Biochemist: What is the target, and where does the binder sit?

Structural biologist: It is an HPt domain-containing protein from Cyclobacteriaceae, possibly just one domain of it. Our nanobody sits on a mostly helical surface with both hydrophobic and charged residues. All structures and binding effects here, however believable, are computed, not measured.

Biochemist: The target sequence is: MIQLYADLKQKILEIAEGDEDFYKELTQAIYNGLIELKEVYSQGANEKDDLKIQQIRHKVKPTLMMFEFQTLIDELQLGKEIIESVGFNHEFYAHLEKFNNSLEDAIANTKLLLE

The starting nanobody is: EVQLVESGGGLVQPGRSLTLSCAASGFTFIRARAGWYRQAPGKQRELVAAIIGRKTIYIDSVRGRFTISRDNAKNSIYLQMNSLRPEDTALYYCARIIISAADLFGGSYWGQGTQVTVSS

Numbering runs sequentially along each chain, without an antibody scheme. Each round mutates the incumbent, the best nanobody so far. What does S100K do in CDR3, where serine grazes target A29?

Structural biologist: It is predicted to improve binding and is kept. The lysine finds no lasting partner, so the contacts don't explain the gain.

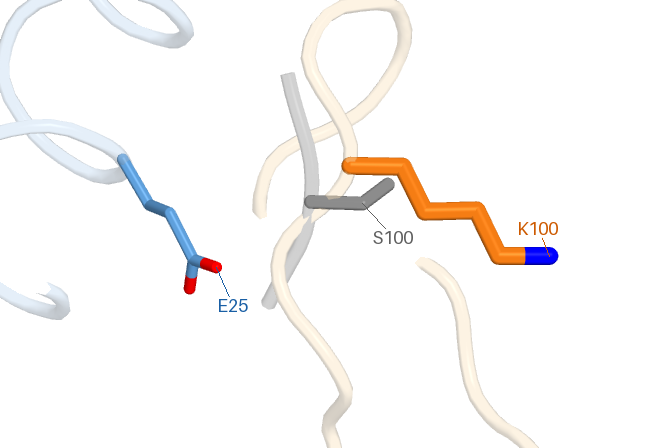
S100K near target E25, with the old side chain gray, the new one orange and target residues blue. Only one of the repeated predictions is pictured each time, with dashes for its possible hydrogen bonds; the text counts only contacts that most of the models share.

Biochemist: Next door, I99 rests against target F22, E25 and L26. What about I99Y?

Structural biologist: That is a predicted loss. The variant cannot be placed reliably, perhaps because tyrosine is too bulky for this patch.

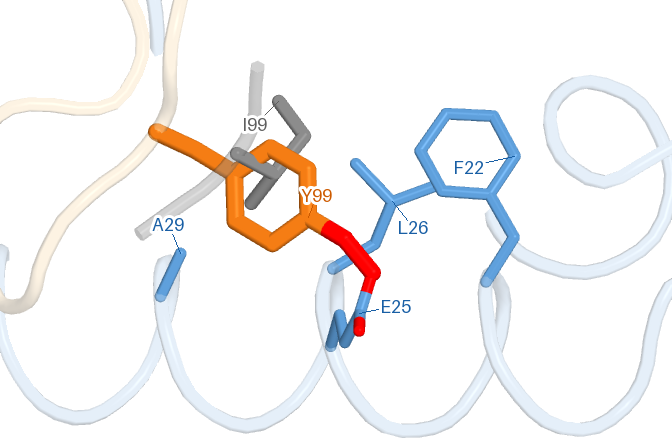
I99Y beside target F22, E25, L26 and A29.

Biochemist: And F105Y? That CDR3 phenylalanine lies on target P62, T63 and M66.

Structural biologist: It is predicted to impair binding. Tyrosine keeps the packing on P62 and M66 and hydrogen-bonds to the P62 backbone, but loses T63. The new bond may not repay the cost of accommodating a hydroxyl.

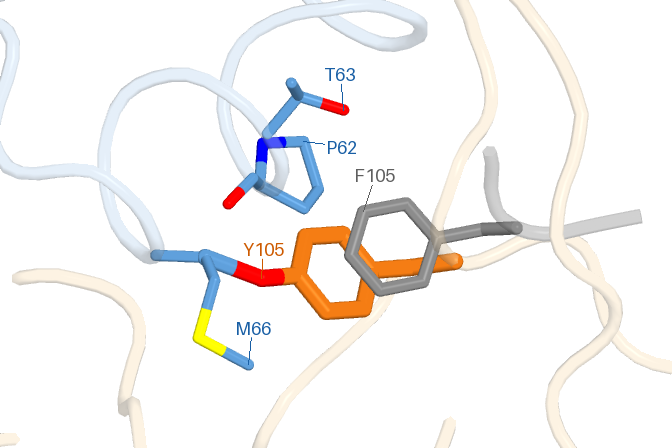
F105Y with target P62, T63 and M66.

Biochemist: In CDR2, I57 also touches target P62 and M66. How does I57W fare?

Structural biologist: It is predicted to be harmful. No dependable pose emerges; the large indole probably crowds a spot that fits an aliphatic side chain.

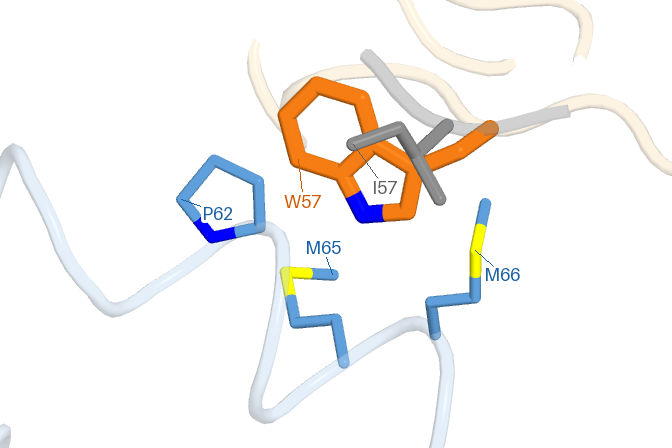
I57W beside target P62, M65 and M66.

Biochemist: Take R31T, K55R, I99P and A101K together. R31 in CDR1 brushes target E17, while K55 in CDR2 contacts target I15 and M66 and forms a salt bridge with E68. I99 meets target F22, E25 and L26, and A101 skims target Q28, A29 and N32.

Structural biologist: The combination gives a predicted loss. Its placement is uncertain, and this round cannot assign blame to any one mutation.

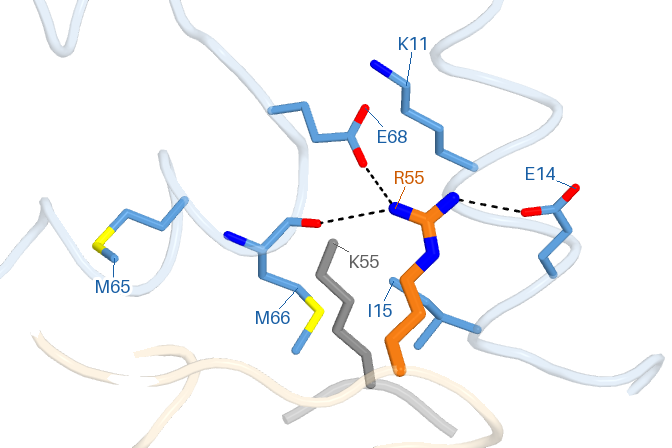
K55R among target K11, E14, I15, M65, M66 and E68.

Biochemist: What about L104E in CDR3, where leucine sits against target A29 and T63?

Structural biologist: It is predicted to impair binding severely, leaving no convincing pose. Burying a carboxylate against this largely nonpolar patch would likely be costly.

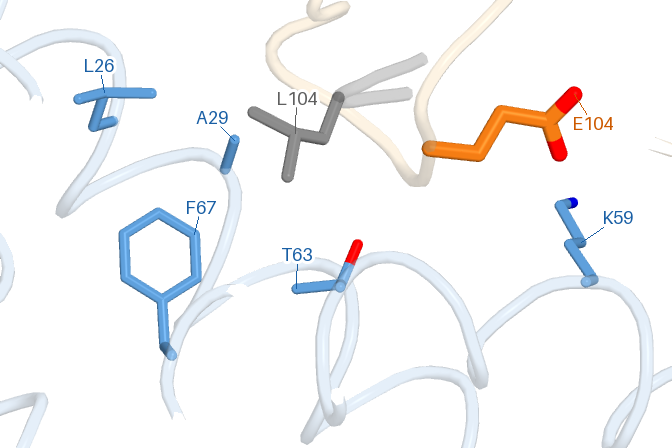
L104E with target L26, A29, K59, T63 and F67.

Biochemist: And I99P alone, replacing the isoleucine on target F22, E25 and L26?

Structural biologist: A large predicted gain, so it joins S100K in the incumbent. Proline touches F22 and E25. Elsewhere, binder A102 gains a backbone hydrogen bond to target K59, while binder L104 loses its packing on target A29 and T63. Proline restricts the backbone, so it may hold CDR3 in a favorable shape. Its benefit was hidden in the earlier combination.

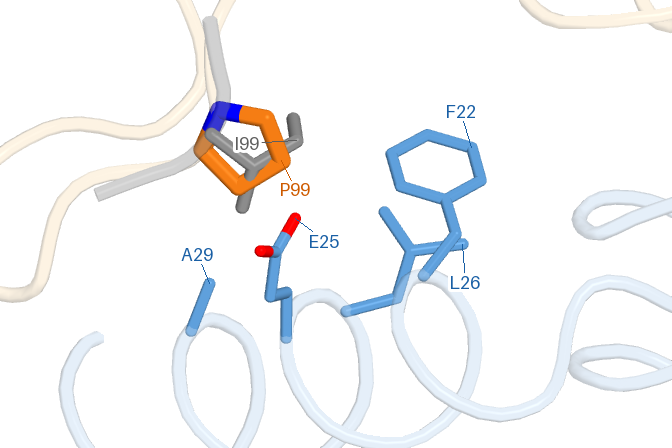
I99P beside target F22, E25, L26 and A29.

Biochemist: What of K55R alone? The lysine still lies against target I15 and M66 and pairs with E68.

Structural biologist: It is predicted to be harmful. Arginine retains those contacts, adding packing on E68 and a hydrogen bond to the M66 backbone, and binder L104 regains target A29. These contacts don't account for the result; more of them need not mean a better design.

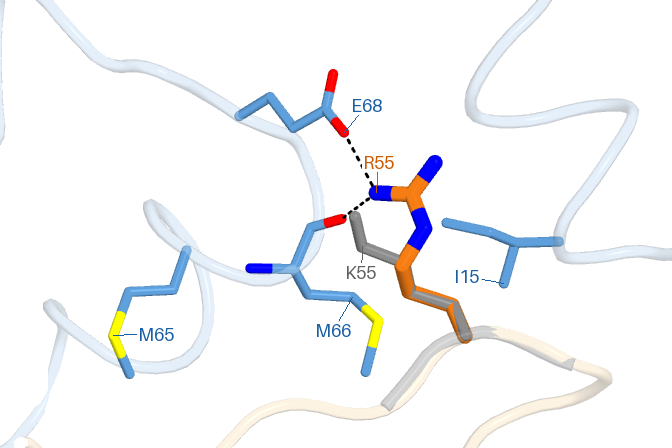
K55R with target I15, M65, M66 and E68.

Biochemist: R31 now hydrogen-bonds to the backbone of target E17. What happens with R31V?

Structural biologist: The predicted loss is large, and the pose becomes uncertain. Valine's side chain cannot donate that bond, and it removes a positive charge that probably suits this acidic target loop.

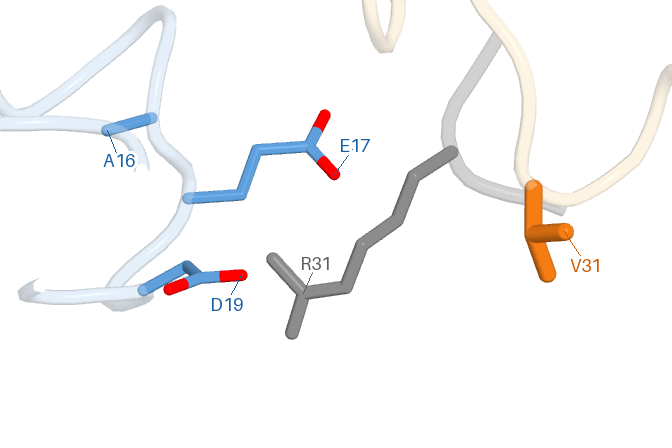
R31V near target A16, E17 and D19.

Biochemist: Consider R31Y, G53P, R54A and F105V. R31 bonds to the backbone of target E17, and R54 in CDR2 forms a salt bridge with the same glutamate. G53 grazes target I15 and E17, and F105 covers target P62, T63 and M66.

Structural biologist: Together they are predicted to be very harmful, with no trustworthy placement. Removing two arginines, constraining a glycine position or losing the aromatic ring could each contribute.

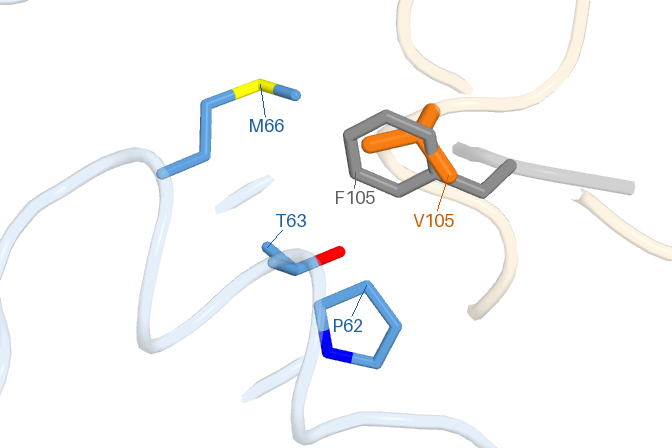
F105V beside target P62, T63 and M66.

Biochemist: How about I52L, I57V, A102S and L104V? In CDR2, I52 contacts target I15, F22 and M66, and I57 contacts target P62, M65 and M66. A102 has its backbone bond to target K59, while L104 only brushes target L26, A29, T63 and F67.

Structural biologist: The set is predicted to be helpful, and all four carry forward. L52 keeps target I15 and M66, and V57 keeps target P62 and M66. S102 rests on target N32 and hydrogen-bonds to E36, while V104 nestles against target A29, I30, T63 and F67.

Elsewhere, binder E46 and I59 engage target H58, binder K55 bonds to the target's M66 backbone, and binder D103 leaves target K59. These modest changes may let the surfaces fit more closely, though no single mutation can take the credit.

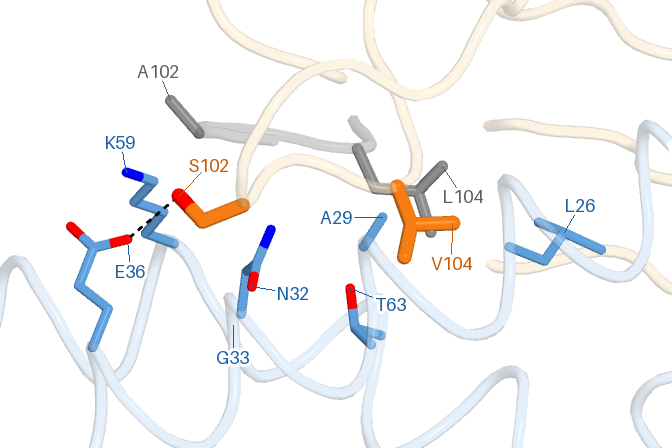
L104V and A102S with target L26, A29, N32, G33, E36, K59 and T63.

Biochemist: With L52 on target I15 and M66, what does L52F do?

Structural biologist: It is predicted to impair binding greatly. Phenylalanine touches the same residues, so the contacts offer no explanation. Its rigid ring may simply fit less well than leucine.

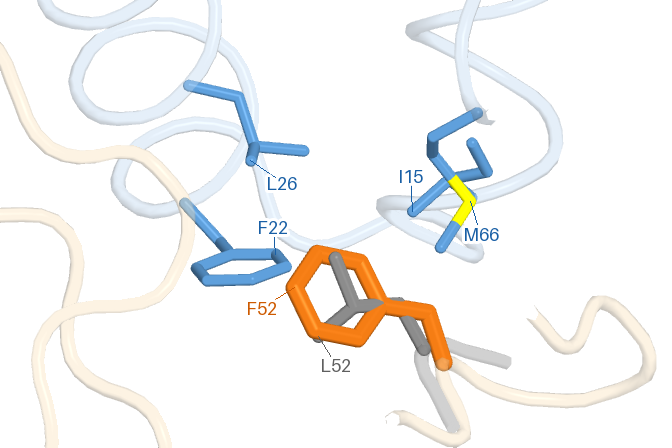
L52F among target I15, F22, L26 and M66.

Biochemist: And I30S, A32G, A101P and G107A? Binder I30 in CDR1 and G107 in CDR3 have no stable contacts, A32 grazes target E17, and A101 makes a backbone hydrogen bond to target N32.

Structural biologist: They are predicted to be harmless but no help, so the incumbent stays. P101 preserves the bond to N32, the other three make no lasting contact, and binder S102 loses its bond to target E36. That bond appears dispensable, at least in this combination.

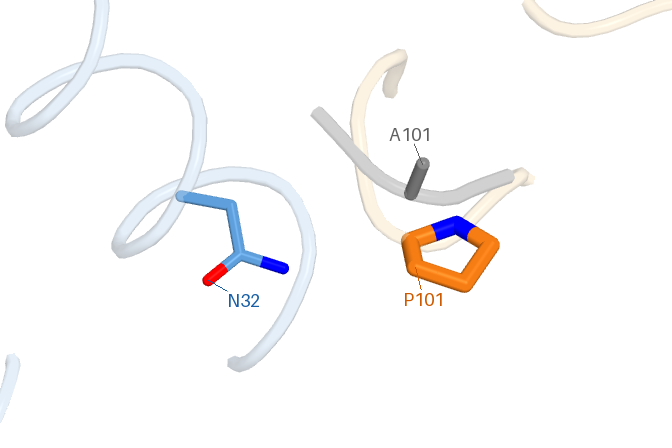
A101P beside target N32.

Biochemist: P99 currently lies on target F22, E25 and L26. What about P99K?

Structural biologist: That brings a large predicted loss and no reliable pose. Although lysine could in principle pair with E25, giving up proline's compact shape and backbone restraint probably matters more.

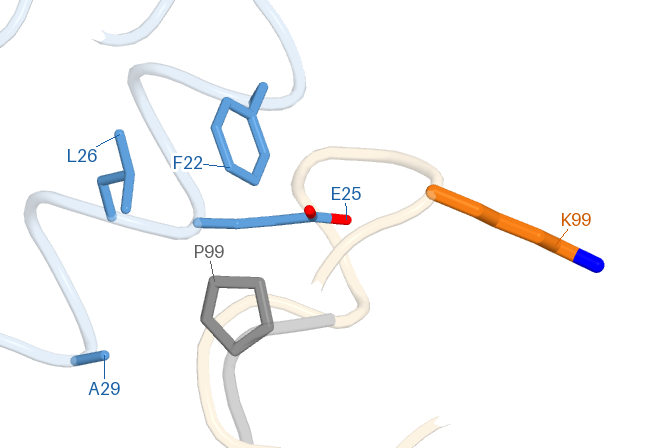
P99K laid onto the earlier design's pose, with target F22, E25, L26 and A29.

Biochemist: K100 has no steady partner on the target. What does the reversal, K100S, do?

Structural biologist: Predicted binding is essentially unchanged, and the incumbent keeps lysine. Serine again just brushes target A29. Lysine's earlier advantage may depend on the surrounding loop, which has since changed.

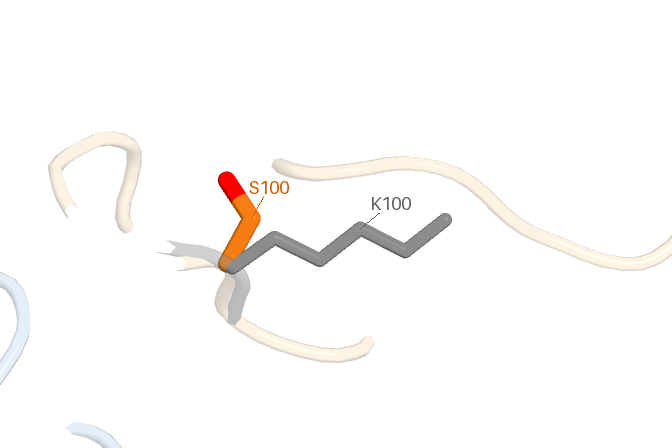
K100S, with no target residue close enough to be drawn.

Biochemist: And A101L, at the position whose backbone bonds to target N32?

Structural biologist: It is predicted to be harmless, without displacing the incumbent. The bond persists, presumably because a backbone interaction asks little of the side chain.

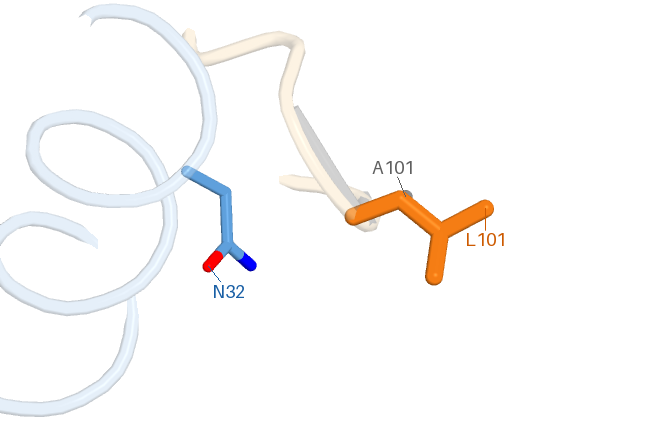
A101L beside target N32.

Biochemist: Take R33Y, L52Y, P99K and F105Y. R33 in CDR1 lies against target D19 and F22, forming a salt bridge with D19. L52 touches target I15 and M66; P99, target F22, E25 and L26; and F105, target P62, T63 and M66.

Structural biologist: The predicted loss is large, and the variant has no clear placement. P99K and F105Y are each already predicted to be harmful alone, so we learn little about the other two.

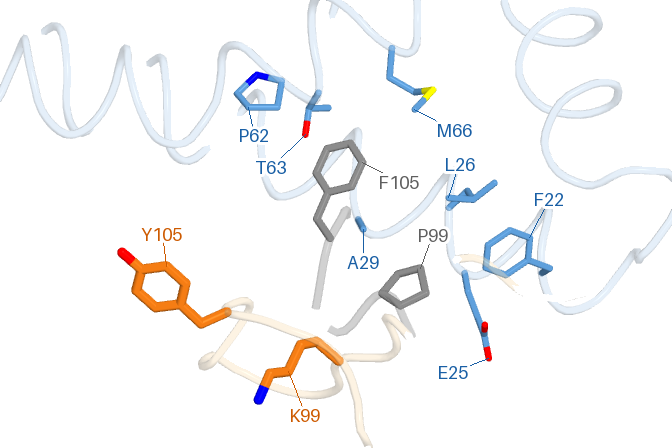
F105Y and P99K laid onto the earlier design's pose, with target F22, E25, L26, A29, P62, T63 and M66.

Biochemist: What happens with V104W, where valine contacts target A29, I30, T63 and F67?

Structural biologist: It is predicted to be very harmful. Tryptophan retains only T63. Binder A101 and S102 lose their contacts with target N32, and binder I59 loses target H58. The indole is probably too large and shifts the nanobody.

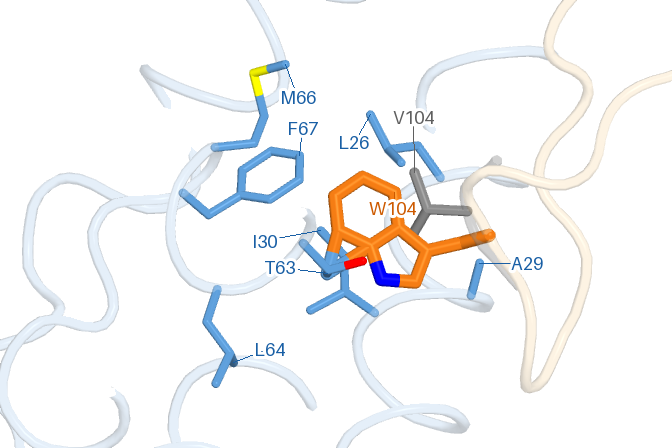
V104W among target L26, A29, I30, T63, L64, M66 and F67.

Biochemist: Which design comes out best overall?

Structural biologist: The incumbent carrying I52L, I57V, I99P, S100K, A102S and L104V. It has a confidently modelled interface and a large predicted gain over the start.

Its sequence is: EVQLVESGGGLVQPGRSLTLSCAASGFTFIRARAGWYRQAPGKQRELVAAILGRKTVYIDSVRGRFTISRDNAKNSIYLQMNSLRPEDTALYYCARIIPKASDVFGGSYWGQGTQVTVSS

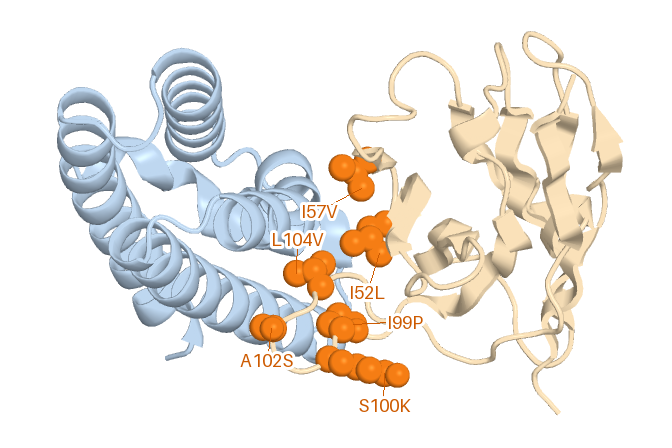
The whole final complex, with the target pale blue, the binder pale orange and side chains that differ from the start as orange spheres.

Biochemist: So what does this target want from a binder?

Structural biologist: The predictions favor a closely fitted hydrophobic center. The clearest preference is proline at binder position 99, against target F22, E25 and L26. Phenylalanine suits position 105, over target P62, T63 and M66. Aliphatic side chains suit the rest: L52 and V57 around target M66, and V104 against target A29, I30, T63 and F67, though those three mutations are supported only as a group with A102S.

Around that center, the favored design matches the target's charges. Binder R31 and R33 form salt bridges with target D19, binder K55 with target E68, and framework D60 with target K61. The nanobody's E46 and I59 also meet target H58, its L47 target P62, and its R63 target M65. Among these surrounding positions, single mutations support only arginine at 31 and lysine at 55. Binder positions 100 and 101 look more tolerant, with 101 bonding through its backbone.

The predictions argue against large aromatics at binder positions 52, 57, 99 and 104, lysine at 99, glutamate at 104 and valine at 31. Even the conservative-looking F105Y and K55R are disfavored, despite the hydrogen bonds they add.